# Mutating a nanobody against a Polyphaga fatty-acid binding domain protein

The target is a lipocalin/cytosolic fatty-acid binding domain-containing protein from Polyphaga.

Target sequence: MAQMVGKYQHERNENLDEYFQAVGVPYIPRKMMTATSPQMEISVDESQQWTISISSLLRTTVMKFKLGEEYEEHMPGGVVIKSTTVTEDNKLNTTSIGPDGGKVLRTYEFNDAQCILTLKHEKSGVEAKRYFRRFAS

Starting nanobody, numbered sequentially along its chain: QWQLVESGGGLVQAGGSLRLSCTASGFTLSDYIVGWYRQTAGNEREWVAFISDGGTTKYADSVKGRFTISRDNAKNTVYLQMNSLKPEDTAVYYCATYEDYFGIFLQYWGQGTPVTVSS

Backbone model:
Amino acid sequence: MAQMVGKYQHERNENLDEYFQAVGVPYIPRKMMTATSPQMEISVDESQQWTISISSLLRTTVMKFKLGEEYEEHMPGGVVIKSTTVTEDNKLNTTSIGPDGGKVLRTYEFNDAQCILTLKHEKSGVEAKRYFRRFAS
Amino acid sequence: QWQLVESGGGLVQAGGSLRLSCTASGFTLSDYIVGWYRQTAGNEREWVAFISDGGTTKYADSVKGRFTISRDNAKNTVYLQMNSLKPEDTAVYYCATYEDYFGIFLQYWGQGTPVTVSS
Repeated sequence: MAQMVGKYQHERNENLDEYFQAVGVPYIPRKMMTATSPQMEISVDESQQWTISISSLLRTTVMKFKLGEEYEEHMPGGVVIKSTTVTEDNKLNTTSIGPDGGKVLRTYEFNDAQCILTLKHEKSGVEAKRYFRRFAS
Repeated sequence: QWQLVESGGGLVQAGGSLRLSCTASGFTLSDYIVGWYRQTAGNEREWVAFISDGGTTKYADSVKGRFTISRDNAKNTVYLQMNSLKPEDTAVYYCATYEDYFGIFLQYWGQGTPVTVSS
């Protein structure tokens, strides 16, 4: 039985450069973006609000939500990302819709040792995986 | 309003220098990868340089050794110092920022600043 709440350290990727290419990232930023090794933290509060945070050297990106309820993130330039996250067995499944109507699917699959994040760009069908090791703080 | 604004373009003689600025308003530019591009009429935008949120820099071969990208986070600004300018550097210069938001690629562009290098 997998435990989702916890802290995770990125260890490796599969096909991430190809995924970024498919979503339109230019060559040089793509190489820099694929070279990161962030930490991820997942928590749930008493009101059943989930928090997923991803931290790199100088920045933490935070996503807060309740399962099954659409949530919005308002980004620079007036960009709005709409997402819904649901659970299925040992997984979190997030569907996100960007400003152009494009969909990105994210599957977080948990076991006692790790979280495997699968990213899928729906239009191209390109998938990538990011492997995060669970650790104690 | 969230904006990227380029400035510092103009007319300069070959061999001269210009310093371009890319200033963000409405958001914190230090959180993002920033790139400079240039475009001549009828052509696609050509990548020039970029700087990561961690300060790593990269340059196109055509400008390496002549151009320097730098960041001043206190002014929410990224600079492109252009030295030893050539007529071939004549273009409209744009800055752009990039983000990976949980697997969603986001890209924001400025309006551009024209640079003319006369022979």

All structures and binding effects described here are predicted by computation, and none has been measured.

## Step 1: E99A+F102P+F105Y

All three mutations lie in the binder's CDR3. E99 forms a salt bridge with target R59. F102 rests against target I54, T61, V62, M63 and R106, with a backbone hydrogen bond to R106, while F105 covers target V23 through P26 and M33.

Introducing these mutations is predicted to lower binding sharply, so the starting design remains the template. No reliable bound arrangement emerges. Proline removes an aromatic ring and constrains the backbone, and alanine cannot form a salt bridge, but their effects cannot be separated.

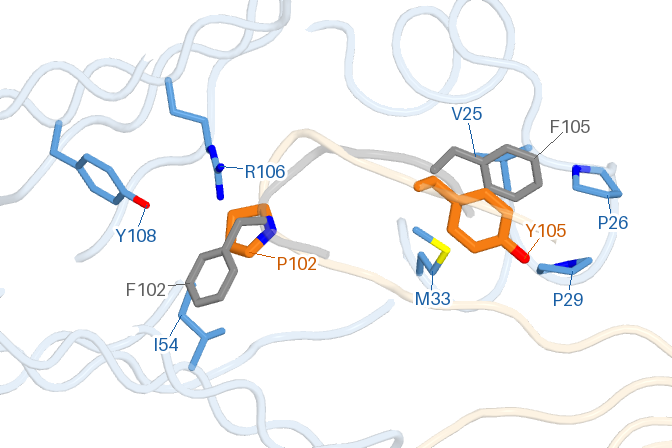
F102P and F105Y, with old side chains gray and new ones orange, near target V25, M33, I54 and R106 in blue. Throughout, dashed lines are the polar contacts of just the one model drawn; the text counts only contacts that most of the models share.

## Step 2: Y32F+E99Y+F105Y

Y32 in CDR1 only grazes target R59 and P76. In CDR3, E99 pairs with target R59, and F105 lies over target V23 through P26 and M33.

Modelled binding goes up, and this variant becomes the template. F32 settles against target P76. Y99 hydrogen-bonds to target R59 and presses on both R59 and P76, while Y105 keeps its predecessor's partners except P26. Tyrosine at 99 plausibly helps by adding a broad ring while preserving a polar link, although no mutation is tested alone.

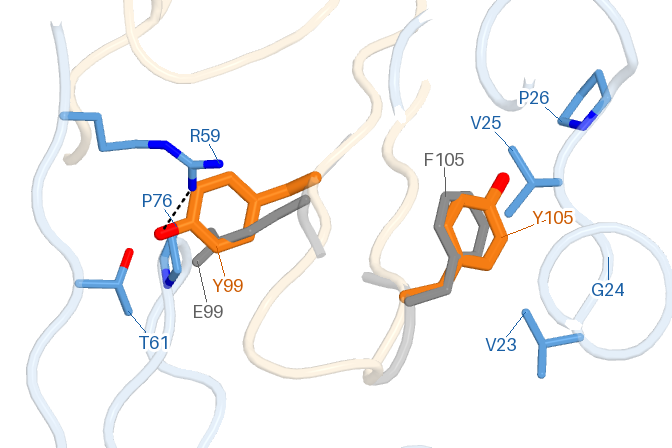
F105Y and E99Y beside target V23, V25, R59 and P76.

## Step 3: D100L+I104L

In CDR3, D100 touches target F20 and M33, and I104 touches target M75 and V104.

Per the model, the pair probably lowers affinity greatly, and the template stands. L100 keeps both neighbours and adds a backbone hydrogen bond to target R59, while L104 trades target M75 for I81. Elsewhere, binder I33, S52 and K58 lose contact with target P29, M32 and I28, respectively. A looser hold on this helix may outweigh the local gains.

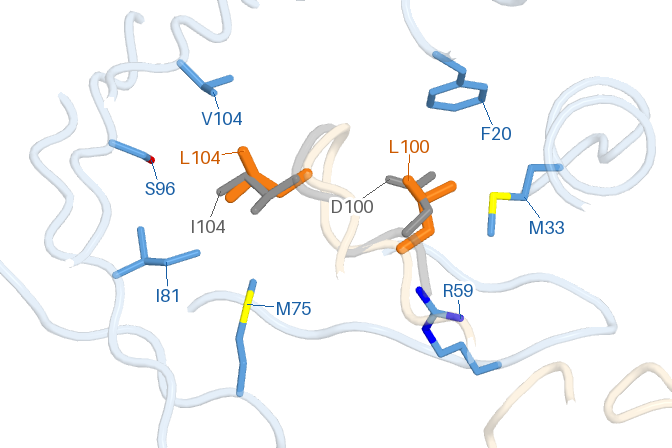
I104L and D100L among target F20, M33, M75, I81 and V104.

## Step 4: Y99D+I104T+Y105F

Within CDR3, Y99 engages target R59 and P76, I104 meets target M75 and V104, and Y105 covers target V23 through V25 and M33.

Predicted affinity is much worse, and the mutations are dropped. The complex cannot be placed with confidence. Aspartate gives up the ring at 99, and threonine brings a smaller, polar side chain to nonpolar neighbours, so either could be costly.

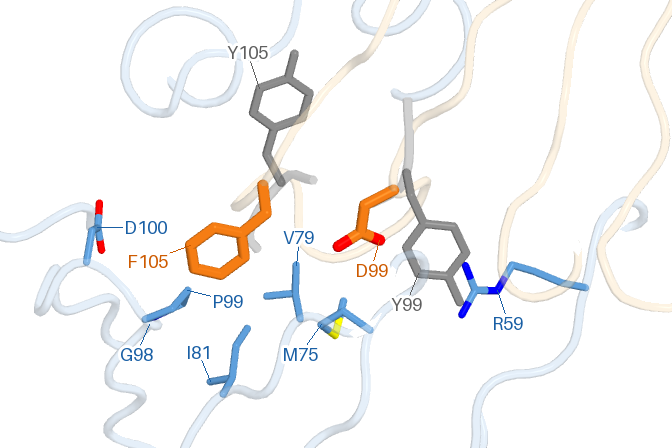
Y105F and Y99D with target R59, M75, V79 and I81.

## Step 5: F32L+D53W

F32 in CDR1 leans on target P76, while D53 in CDR2 only brushes target L58 and R59.

Introducing F32L+D53W is expected to reduce binding steeply, leaving the template unchanged. L32 loses target P76 and scarcely reaches R59, while W53 finds target T36. Aromatic rings pack well against proline, so losing that pairing may matter, as may the added bulk at 53.

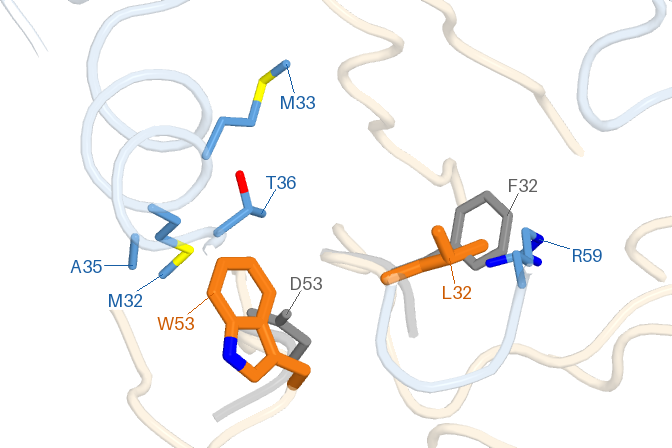
D53W and F32L near target M32, T36 and R59, with the old binder laid onto the new pose.

## Step 6: Y99E+Y105H

CDR3 residue Y99 hydrogen-bonds to target R59 and touches P76. Binder Y105 sits against target V23 through V25 and M33.

Computed binding falls a long way, and the template is retained. No dependable pose is found. The starting design docks with glutamate at 99, so suspicion leans toward histidine, which is smaller and more polar than tyrosine on a largely nonpolar patch.

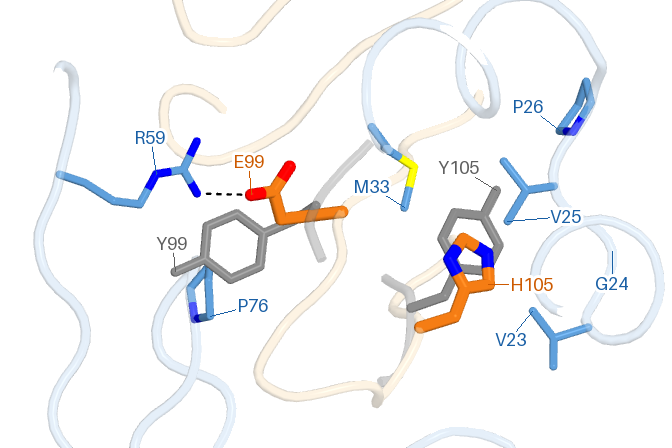
Y105H and Y99E beside target V23, V25, R59 and P76.

## Step 7: Y98F+F102P

In CDR3, Y98 lies against target P26 and P29, and F102 against target I54, T61, M63 and R106.

According to the model, these mutations probably weaken affinity severely, and neither is kept. The bound geometry is uncertain. Y98F removes only a hydroxyl, whereas F102P appears in a second variant that lacks a settled pose, making proline the likelier cause.

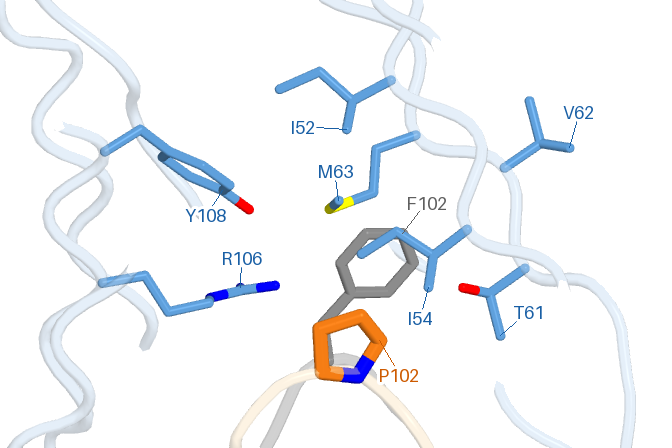
F102P among target I54, T61, M63 and R106.

## Step 8: F27W+F32I+T56I

In CDR1, F27 skims target P76 and F32 packs against it. T56 in CDR2 makes only glancing contact with target M32.

Affinity is predicted to worsen greatly, so the template holds. W27 now covers target P76 and G77, I32 still touches that proline, and I56 stays marginal. These contacts do not explain the loss, though position 32 again lacks its ring.

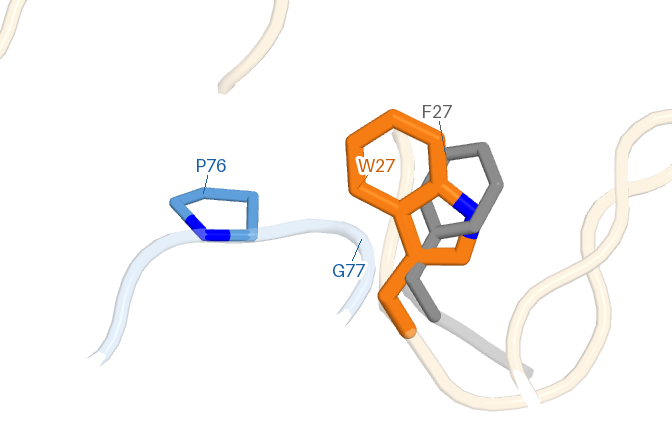
F27W next to target P76 and G77.

## Step 9: F32L+F102L+Y108G

F32 in CDR1 contacts target P76. In CDR3, F102 meets target I54, T61, M63 and R106, while Y108 lightly touches target G77 and V79.

Introducing this set is predicted to cut binding heavily, and it is discarded. The model offers no trustworthy placement. Three aromatic rings disappear together, and glycine adds flexibility, so both packing and loop shape may suffer.

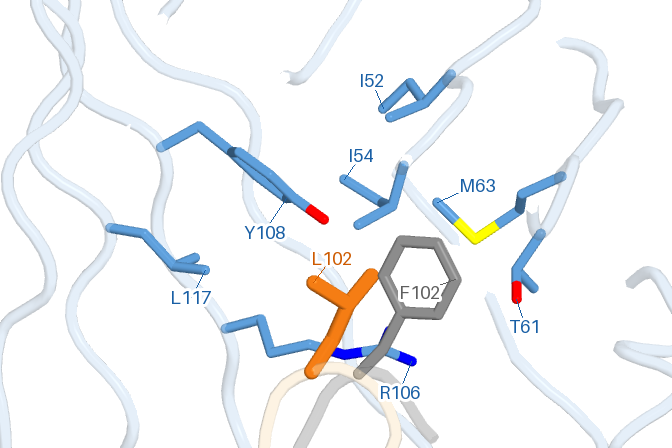
F102L surrounded by target I52, I54, M63 and R106.

## Step 10: F102W+Q107I

F102 in CDR3 nestles against the target's strands at I54, T61, M63 and R106. Q107, in the same binder loop, has no lasting target contact.

Predicted binding drops substantially, and the template stays. W102 gains target I52 but loses T61, and I107 has no steady partner either. Tryptophan may be too bulky for this site, although an effect of I107 on loop shape cannot be excluded.

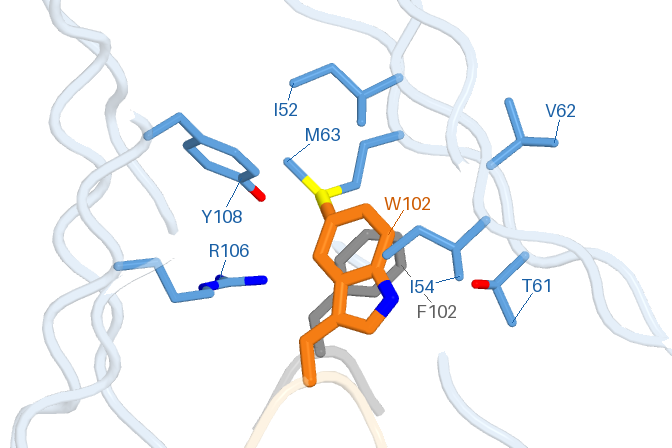
F102W among target I52, I54, T61, M63 and R106.

## Step 11: D53S+Y105F

D53 in CDR2 sits at the fringe of target L58 and R59. Y105 in CDR3 contacts target V23 through V25 and M33.

Per the model, the pair probably boosts affinity, and both mutations enter the template. S53 only grazes target L58, and F105 keeps the same partners. Binder F27 gains target G77, while binder I104 loses target M75. A small, neutral residue may suit the edge at 53, but the contacts give no clear reason for the gain.

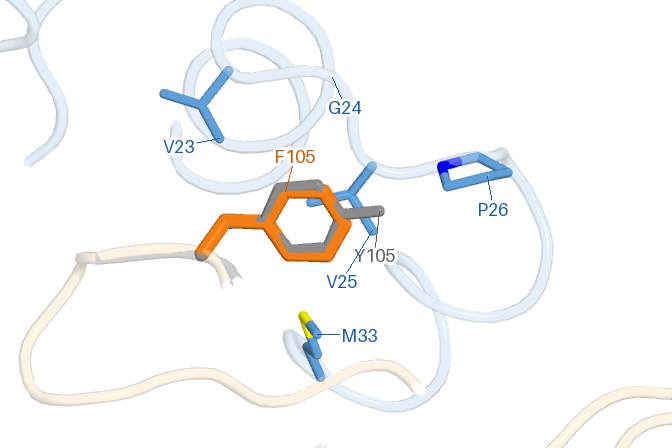
Y105F over target V23, G24, V25 and M33.

## Step 12: G103N+Y108T

In CDR3, G103 makes a backbone hydrogen bond to target Y19. Binder Y108 hydrogen-bonds to the backbone of target P76 and rests on G77.

Computed affinity is far worse, and the template is unchanged. The binder shifts, with N103 touching target I54 instead of bonding to Y19, and T108 making no steady contact. Binder F27 also loses target P76 and G77, and binder I33 loses target P29. There may be no room for a side chain at 103, and threonine is probably too short to replace tyrosine.

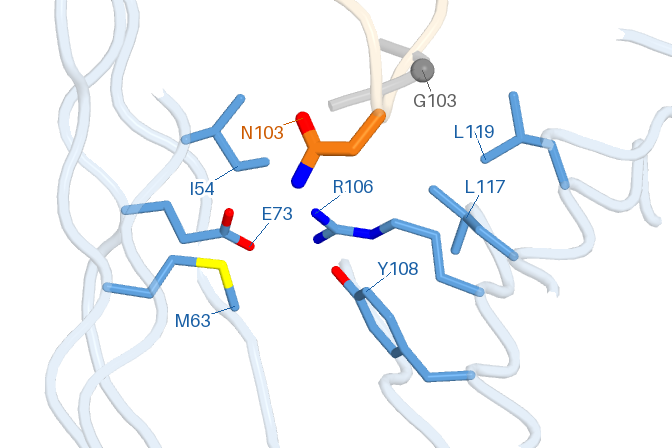
G103N near target I54, M63, E73 and R106.

## Step 13: D31W+F105Y+Q107S

D31 in CDR1 hardly reaches target R59. In CDR3, F105 covers target V23 through V25 and M33, and Q107 has no stable partner on the target.

Introducing these mutations is predicted to raise binding, and the variant becomes the template. W31 lies against target R59 and P76. Y105 gives up target M33 but hydrogen-bonds to the backbone of G24, while S107 remains unengaged. The added aromatic surface and the new hydrogen bond are both plausible contributors.

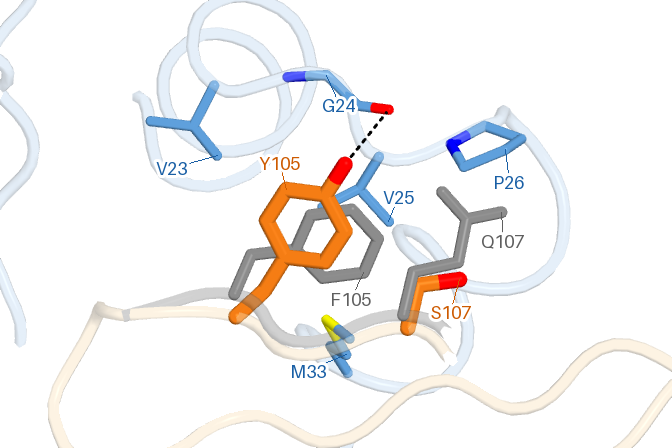
F105Y and Q107S with target V23, G24, V25 and M33.

## Step 14: K58M+F102I+Y105R

K58 in CDR2 touches target I28 and M32. In CDR3, F102 contacts target I54, T61, M63 and R106, and Y105 covers target V23 through V25, bonding to the G24 backbone.

Modelled binding goes down, so the template is kept. M58 retains both partners, and R105 keeps the hydrogen bond but loses target V23. I102 packs only against target V104 and R106, and takes over the bond to target Y19 from binder G103. Leaving target I54, T61 and M63 may be the main cost.

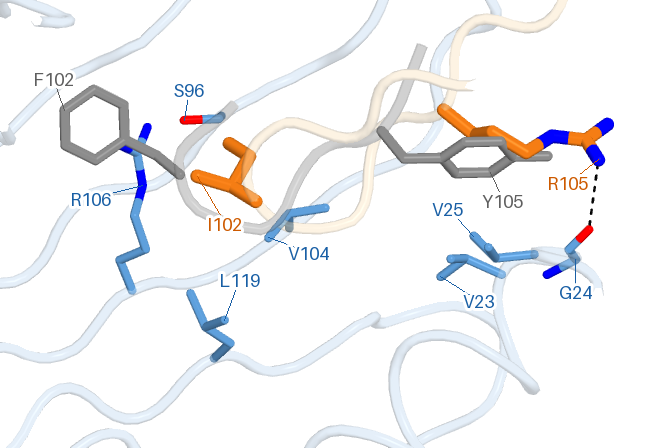
F102I and Y105R near target G24, V25, V104 and R106.

## Step 15: Y101F+I104N

Y101 in CDR3 contacts target T61, E73 and M75 and hydrogen-bonds to E73. Binder I104 rests against target V104.

The model suggests that this pair lowers affinity markedly, and it is not carried forward. No convincing complex results. Phenylalanine lacks the hydroxyl that can bond to target E73, and asparagine puts an amide at a hydrophobic contact, so either may be responsible.

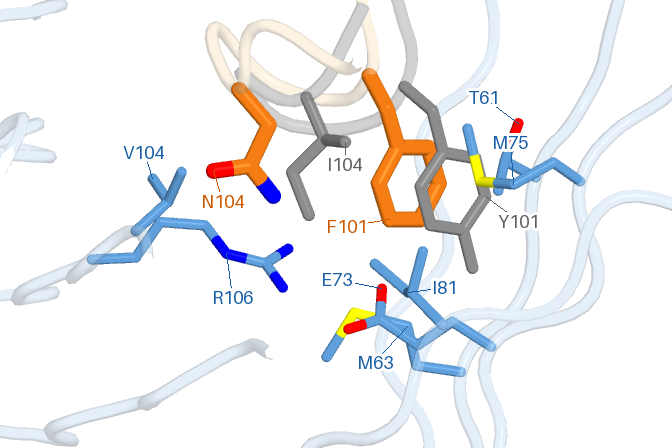
Y101F and I104N among target T61, E73, M75 and V104.

## What the predictions favor

The best design comes from step 13. It carries D31W+Y32F+D53S+E99Y+F105Y+Q107S and is predicted to bind far better than the starting nanobody, with a confidently modelled interface.

Final sequence: QWQLVESGGGLVQAGGSLRLSCTASGFTLSWFIVGWYRQTAGNEREWVAFISSGGTTKYADSVKGRFTISRDNAKNTVYLQMNSLKPEDTAVYYCATYYDYFGIYLSYWGQGTPVTVSS

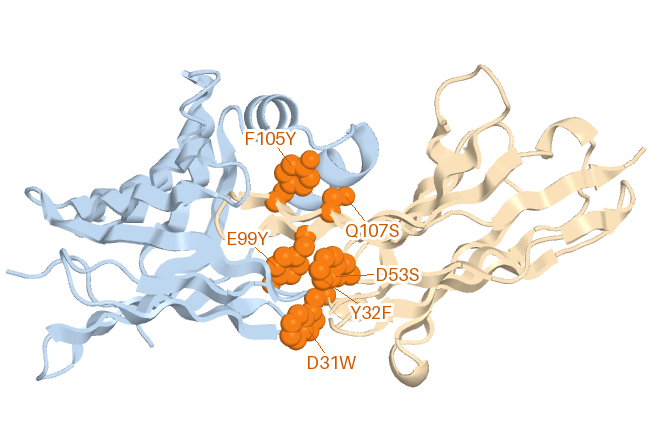
The final complex, with the target pale blue, the binder pale orange and side chains that differ from the start as orange spheres.

Because mutations always come in groups, preferences at single positions are inferences. The predictions favor an interface carried by CDR3, with F102 against the target's strands, Y101 bonded to target E73, G103 bonded to target Y19, and D100 and hydrophobic I104 retained. Position 105 accepts phenylalanine or tyrosine over target V23 through V25.

Around target R59, P76 and G77, they favor aromatic rings, supplied by binder F27, W31, F32, Y99 and Y108. Binder I33, W47, F50, S52 and K58 hold the target helix spanning I28 to M33, and serine suits the binder's peripheral positions 53 and 107.

The predictions argue against proline, aliphatic residues or tryptophan at binder position 102, aliphatic residues at 32, and polar residues at 104. Histidine or arginine at 105, asparagine at 103, tryptophan at 53 and small residues at 108 likewise appear only in designs expected to bind more weakly.